# Mutations at the interface of a nanobody with the ribonuclease VapC

## The starting nanobody and its target

The starting design is a 115-residue nanobody (VHH) with no confidently predicted position on its target, the bacterial ribonuclease VapC. All structures and outcomes here are computed, and none has been tested experimentally.

Target sequence: MIVLDTNIVSEVMRPQPSASVLAWLNQQINHHLFITSVSIAEIGYGLRVLADGQRRKLLQSRFEQFIAQGFEYRILSFDNASARVYADIMGHRKEMGCPMSFPDAQIAAITRTHNSKLATRNIKDFQFCGLDLTNPFG

Starting nanobody: QVQLVESGGALVQPGGSLRLSCAASGFTLGGFGTRWYRQAPGKEREWVAGMNFLDDSTSYEDSVKGRFTISRDDARNTVYLQMNSLKPEDTAVYYCNVLFGNNYWGQGTQVTVSS

Predicted structure:
């Protein structure tokens, strides 16, 4: 089980994704790839702040299709169990002098709760969280 | 199941035009970024054009910019590549691609530009 952080999800949507990310995805044939509700919130907010109208509605519909068809709703929630893991991660990061943003700590907590690997471009943003990290960018 | 099928490849003279189609079945293209790649004989597959699903922004490889146009028709579940002012170096098999948790490719369509 591999959890994709938000910037990996964004990369797969780009017109020209990184060749390294493409190669990495081809190697994951037998893996189940997951996203978090936090990434849905981040991307969903980006769509919500666009000008109101048919364009925004179209993009919101496209994003919903991406989740449904691309991930088959393989979405991990920030739930009661991960909230407790979040507290531990945030406490430890504060003790180390390396505070995290709320979204990153929530992603880290969800990932650790499921004993999963985290795919991220920003390896050092997730240090000291008790995670197995991989960078699809190389 | 999920399929991408390219069509519209042909033999054409230099300066000519073609429109390639990529028809999707088993899923809705409108929920994904879509891309065109090409592979010339003896070369690696190279990116040609792409469209971001969030804002429909487009991007093109430098050698095709101004000559090629990517577009889509959500009602037909199809992406197009309009290729104008074709040159012999555009000769390749053209593939459409949808990249997301799984990496989907079509079988390709042959474009040959020859006098």
């Amino acid at each position: 089980m591999i959890v994709l952080d938000t910037n990996i999800v964004s990369e797969v949507m780009r017109p020209q994704p990184s060749a390294s990310v493409l190669a990495w995805l081809n190697q994951q044939i037998n893996h189940h790839l997951f996203i978090t509700s936090v990434s849905i919130a981040e991307i969903g907010y980006g769509l919500r702040v666009l000008a109101d109208g048919q364009r925004r509605k179209l993009l919101q519909s496209r994003f919903e299709q991406f989740i449904a068809q691309g991930f088959e709703y393989r979405i991990l929630s920030f739930d009661n169990a991960s909230a407790r893991v979040y507290a531990d991660i945030m406490g430890h990061r504060k003790e180390m002098g390396c505070p995290m943003s709320f979204p990153d700590a929530q992603i880290a907590a969800i990932t650790r709760t499921h004993n999963s690997k985290l795919a991220t471009r920003n390896i050092k943003d997730f240090q000291f969280c008790g995670l197995d990290l991989t960078n699809p960018f190389g | 199941q999920v399929q991408l099928v390219e069509s519209g490849g042909a033999l054409v003279q230099p300066g000519g035009s073609l429109r390639l189609s990529c028809a999707a079945s088993g899923f809705t293209l409108g929920g994904f970024g879509t891309r065109w790649y090409r592979q010339a004989p003896g070369k690696e597959r190279e990116w040609v054009a792409g469209m971001n699903f969030l804002d429909d922004s487009t991007s093109y490889e430098d050698s095709v910019k101004g000559r090629f146009t990517i577009s889509r028709d959500d009602a037909r579940n199809t992406v197009y590549l309009q290729m104008n002012s074709l040159k012999p170096e555009d000769t390749a098999v053209y593939y459409c691609n949808v990249l997301f948790g799984n990496n989907y490719w079509g079988q390709g369509t042959q474009v040959t530009v020859s006098s």

Residues are numbered sequentially along each chain, not by an antibody scheme. All mutations are in the nanobody, and each mutant is compared with the parent sequence, meaning the best design so far.

## Charged side chains of CDR1 and CDR2

Asp56Asn removes a negative charge from CDR2, where no contacts can be assigned without a reliable pose. Its predicted effect is to reduce binding. The mutant is also unplaced, so the charge may matter, but no contact shows why.

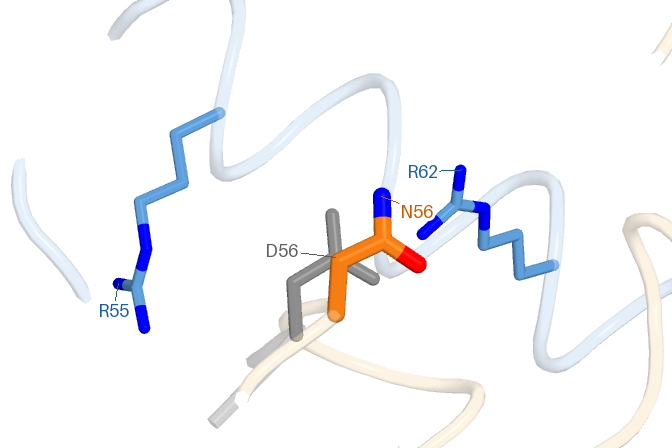
Asp56Asn near target Arg55 and Arg62, with the old side chain gray, the new one orange and target residues blue. Dashes in these pictures mark polar contacts in a single prediction; the discussion ignores those that don't recur across predictions.

Arg35Ser shortens a CDR1 residue whose partners are likewise undefined. The model rates it a likely setback. The pose stays uncertain, leaving the cost of losing the long, charged side chain unexplained.

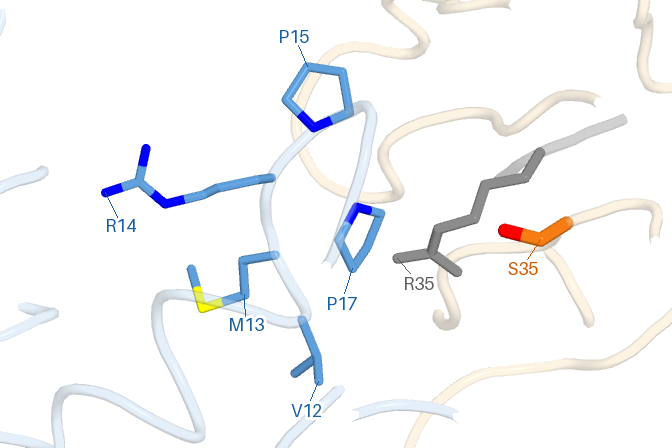
Arg35Ser beside the target stretch from Val12 to Pro17.

Asp55Ser replaces another CDR2 aspartate with no assignable contacts. Taken on its own, it appears to disfavor binding in the prediction. Again no dependable pose offers a reason, and the starting design remains the parent sequence.

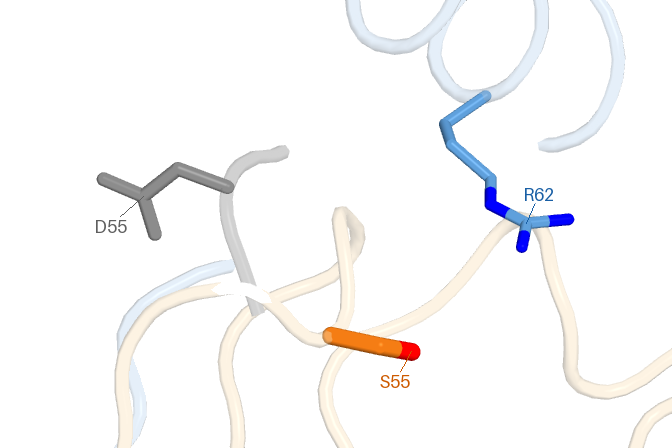
Asp55Ser near target Arg62, with the old binder laid onto the new pose.

## The CDR3 and CDR1 surfaces

Leu99Phe puts an aromatic ring in CDR3, in place of a leucine with no established partners. Predicted recognition of the target is greatly improved, and the mutant becomes the parent sequence. The complex now has a confident pose, with Phe99 against target Val12, Leu25, Leu33, Phe66 and Phe71. The larger ring probably fills this hydrophobic pocket well enough to anchor the nanobody.

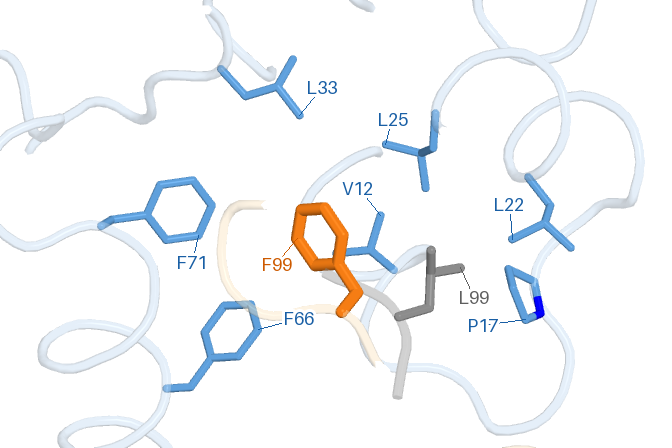
Leu99Phe among target residues including Val12, Leu25, Leu33, Phe66 and Phe71.

Phe32Arg+Asn103Leu changes CDR1 and CDR3 together. Phe32 has no stable contact, while Asn103 rests on target Leu25 and hydrogen-bonds to Asn26. With both mutations in place, the binder is predicted to outperform the parent sequence, and both are carried forward. Arg32 hydrogen-bonds to target Gln69, and Leu103 lies along target Leu22, Leu25 and Asn26, a helical surface whose leucines should suit a nonpolar partner. Backbone hydrogen bonds from nanobody Thr28 to target Gln69 and from nanobody Gly101 to target Arg74 are lost. This mutant alone cannot apportion the gain.

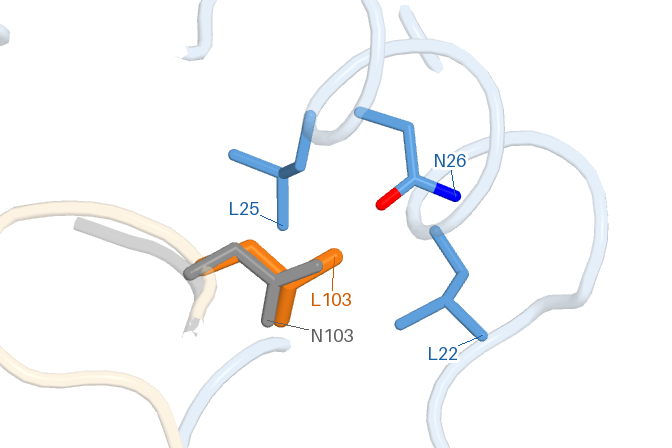
Asn103Leu beside target Leu22, Leu25 and Asn26.

Arg32Ser+Arg35Leu replaces two CDR1 arginines. Arg32 bonds to target Gln69, while Arg35 hydrogen-bonds to the backbone of target Val12 and Arg14 and lies against Pro15 and Pro17. For this binder, the pair is predicted to hinder binding. Ser32 makes no lasting contact, and Leu35 keeps the prolines but cannot supply the hydrogen bonds. Nanobody Trp105 also leaves target Leu22. Nanobody Thr28 and Asn52 gain bonds to target Gln69 and Met13, respectively, which apparently do not make up for these losses.

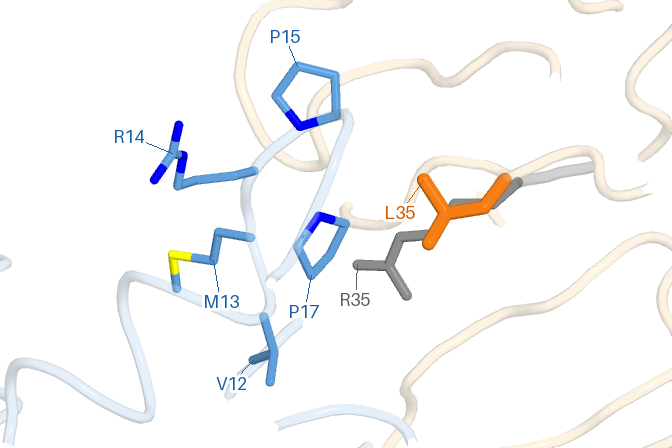
Arg35Leu beside the target stretch from Val12 to Pro17.

Arg32Phe restores the original residue, giving up the arginine's hydrogen bond to target Gln69. It does essentially nothing to predicted binding, and Arg32 stays. Phe32 now lies against target Gln65, Phe66 and Gln69, and the nanobody's Thr28 backbone regains its bond to Gln69, so the new contacts may offset the lost one. Because this mutant retains Leu103, it points to Asn103Leu as the main source of the earlier gain.

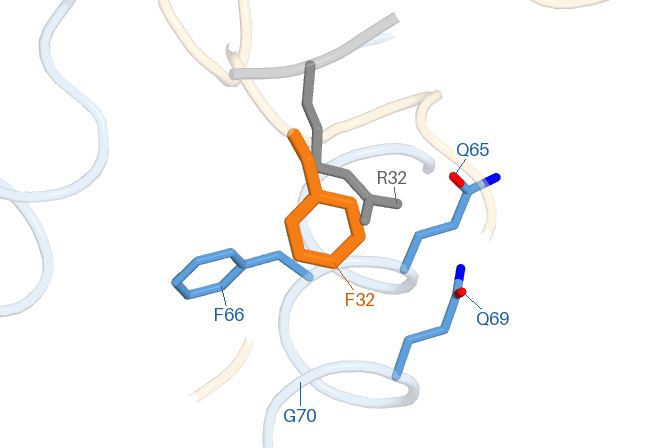
Arg32Phe beside target Gln65, Phe66, Gln69 and Gly70.

Arg35Gly removes the side chain that bonds to the backbone of target Val12 and Arg14 and covers Pro15 and Pro17. The prediction makes it a major setback. Gly35 has no steady contact, and nanobody Trp105 loses target Leu22, although nanobody Phe53 picks up target Arg62. Arginine probably suits this loop because it can both pack against prolines and donate hydrogen bonds to backbone carbonyls, a combination that serine, leucine and glycine lack.

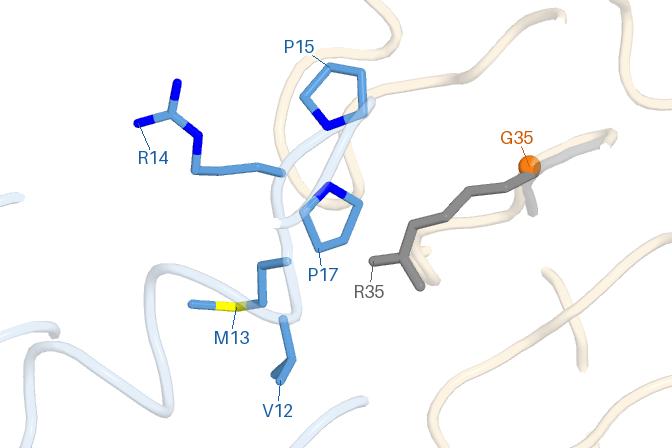
Arg35Gly beside the target stretch from Val12 to Pro17.

Phe100Val shrinks a CDR3 residue that rests on target Gln69. Taken on its own, it appears to favor binding in the model, and it joins the parent sequence. Val100 still touches Gln69, and the backbone bond from nanobody Thr28 to Gln69 returns. The smaller side chain may relieve crowding, but that bond has also returned in mutants that gained nothing, so the contacts do not fully explain the result.

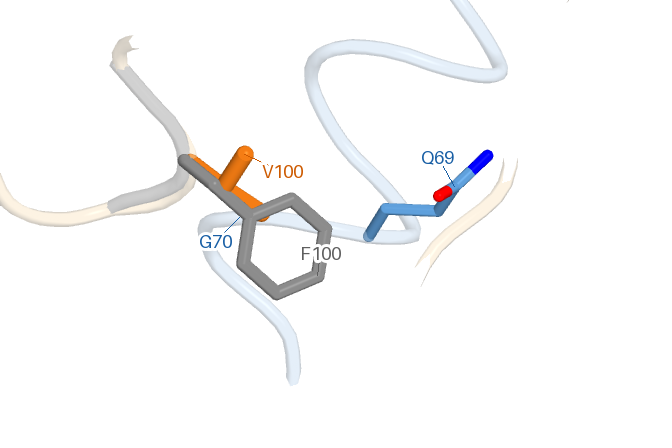
Phe100Val beside target Gln69 and Gly70.

## CDR2 and the neighboring loops

Leu54Ala+Asn97Asp+Val100Ile alters CDR2 and CDR3. Leu54 packs against target Met13, Arg62 and Phe63, and its backbone bonds to Arg62. Asn97 only grazes target Leu22, and Val100 rests on target Gln69. Modelled recognition of the target is far poorer than in the parent sequence. Ala54 touches only target Leu59, Asp97 and Ile100 keep their predecessors' contacts, and nanobody Trp105 loses Leu22. Lost hydrophobic packing at position 54 is a plausible cause, as is a new charge near Leu22, but neither is tested alone.

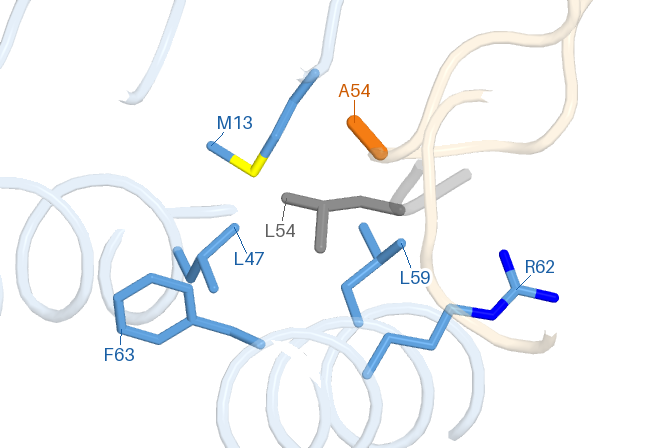
Leu54Ala among target Met13, Leu47, Leu59, Arg62 and Phe63.

Gly33Ala+Asn52Gly+Phe53Leu spans CDR1 and CDR2. Gly33 has no regular partner, and Asn52 lies on target Pro15. Phe53 packs against target Met13 and Phe66 and shares a backbone-to-backbone hydrogen bond with Met13. With these mutations in place, the binder is expected to outperform the parent sequence, which it replaces.

Ala33 now touches Met13, and Gly52 only brushes the target from Met13 to Pro15. Leu53 keeps the phenylalanine's contacts and takes over packing and backbone bonding to target Arg62 from nanobody Leu54. Nanobody Arg32 gains bonds to the backbone of target Phe66 and Gln69, and nanobody Thr28 adds one to Gln69, while Val100 eases away from it. The loops may fit more closely around Met13, though no single mutation can be credited.

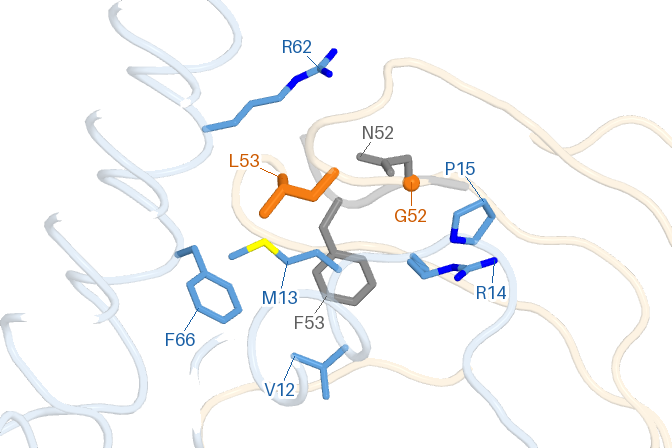
Phe53Leu and Asn52Gly near target Val12 to Pro15, Arg62 and Phe66.

Asp55Pro replaces a CDR2 residue that makes only glancing contact with target Pro15 and Arg55. For this binder, it is predicted to be binding-neutral, and Asp55 stays. Pro55 just reaches target Arg62. The nanobody's Gly30 backbone gains a bond to Arg62, and its Leu54 gains target Arg55 and Leu58. Against this, Leu53 loses its backbone bond to target Met13, and Arg32 loses some of its hold on target Phe66 and Gln69. These changes may roughly cancel.

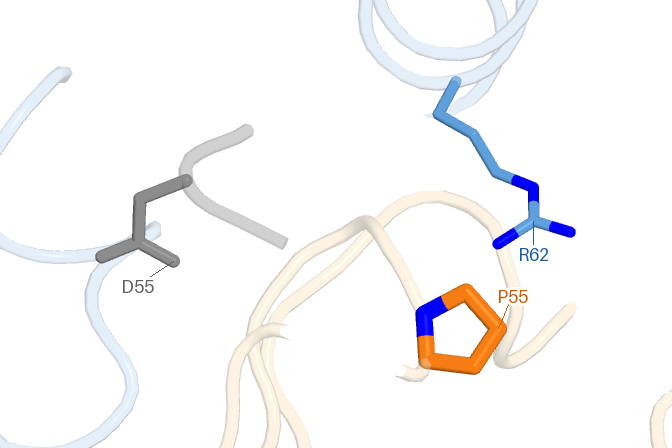
Asp55Pro near target Arg62, with the old binder laid onto the new pose.

Ala33Val+Arg35Tyr+Val100His changes an alanine on target Met13, the arginine bonded to the backbone of target Val12 and Arg14, and a valine at the edge of target Gln69 and Gly70. The predicted effect is a sharp reduction in binding. Val33 still touches Met13, and Tyr35 keeps the prolines and the Arg14 bond but loses the Val12 bond. His100 packs against Gln69 and bonds to its backbone, while nanobody Arg32 loses its bonds to the backbone of target Phe66 and Gln69. Poorer bonding at position 35 or crowding by the larger residues at 33 and 100 could each contribute.

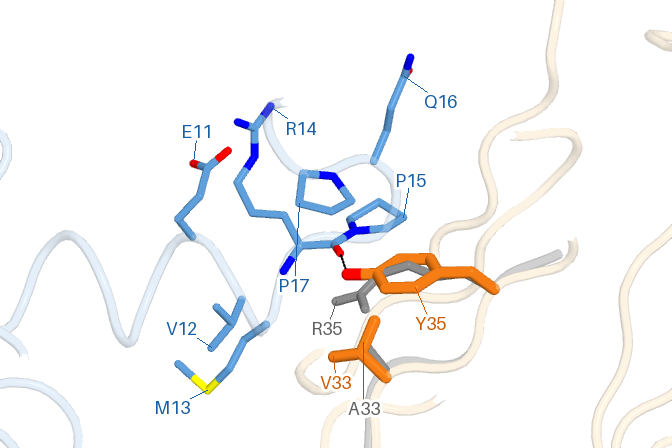
Arg35Tyr and Ala33Val beside the target stretch from Glu11 to Pro17.

## The hydrophobic pocket and its surroundings

Gly52Leu+Phe99Pro replaces the glycine that skims target Met13 to Pro15 and the ring seated among target Val12, Leu25, Leu33, Phe66 and Phe71. The pair is likely a severe setback, according to the model. No confident pose remains. Proline probably cannot fill the pocket and may distort CDR3, while leucine may be too bulky at position 52, but the effects cannot be separated.

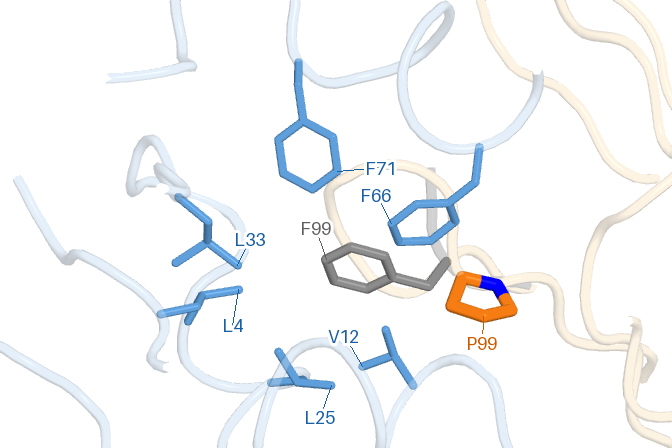
Phe99Pro near target Leu4, Val12, Leu25, Leu33, Phe66 and Phe71, with the mutant laid onto the earlier design's pose.

Arg32Phe+Phe99Leu+Leu103Asn restores three starting residues. Arg32 bonds to the backbone of target Gln65, Phe66 and Gln69, Phe99 occupies the pocket, and Leu103 lies along target Leu22, Leu25 and Asn26. Taken together, the mutations appear to strongly disfavor binding in the prediction. Phe32 packs against Phe66 and Gln69 without hydrogen bonds, Leu99 reaches only target Val12 and Leu25, and Asn103 bonds to Asn26 but leaves both leucines. Nanobody Thr28 and Asn102 also lose bonds to target Gln69 and Gln28, respectively. The earlier mutants suggest that reduced hydrophobic packing at positions 99 and 103 accounts for much of the loss.

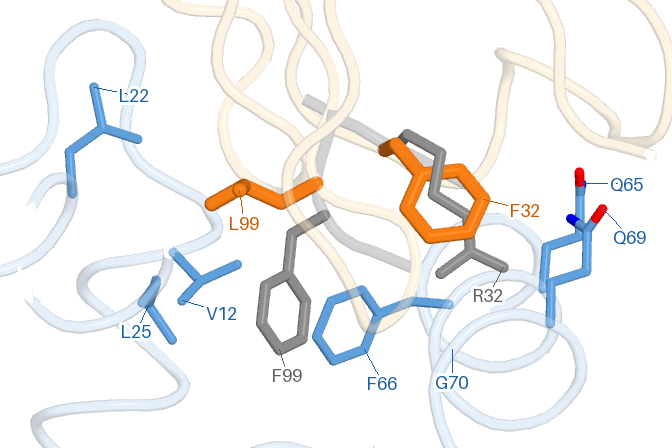
Phe99Leu and Arg32Phe near target Val12, Leu22, Leu25, Gln65, Phe66, Gln69 and Gly70.

## The whole interface

The best design carries Phe32Arg+Gly33Ala+Asn52Gly+Phe53Leu+Leu99Phe+Phe100Val+Asn103Leu. It has a confidently modelled interface and is predicted to bind far better than the starting design.

Final nanobody: QVQLVESGGALVQPGGSLRLSCAASGFTLGGRATRWYRQAPGKEREWVAGMGLLDDSTSYEDSVKGRFTISRDDARNTVYLQMNSLKPEDTAVYYCNVFVGNLYWGQGTQVTVSS

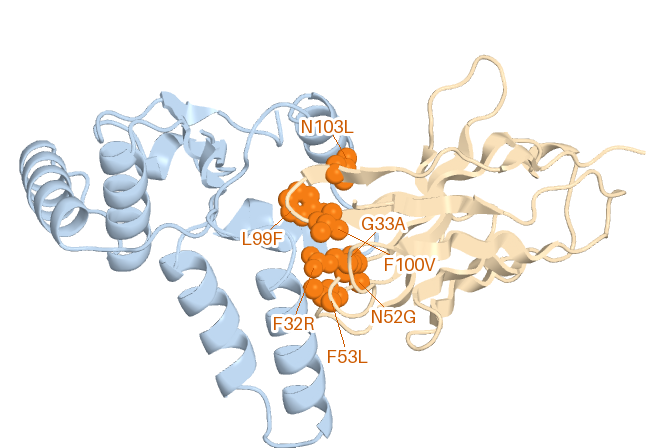
The final complex, with the target pale blue, the binder pale orange and side chains that differ from the start as orange spheres.

The predictions most clearly favor an aromatic anchor, Phe99, in the target pocket formed by Val12, Leu25, Leu33, Phe66 and Phe71. They also favor leucine at nanobody position 103 against target Leu22 and Leu25, and arginine at 35 to bond with the backbone of target Val12 and Arg14 while covering the nearby prolines. Around target Met13, the preferred set is small residues at 33 and 52 with leucines at 53 and 54, although that evidence comes from combined mutations. Nanobody Asp56 forms a salt bridge with target Arg62 in the final model, which may explain the early cost of Asp56Asn.

Valine is favored over phenylalanine at position 100, whereas position 32 tolerated phenylalanine before its neighbors changed, and position 55 accepts proline. The predictions argue against shrinking the anchor at 99, replacing Arg35, neutralizing Asp56 or returning to asparagine at 103, and more tentatively against trimming Leu54 or adding bulk at 33 and 52.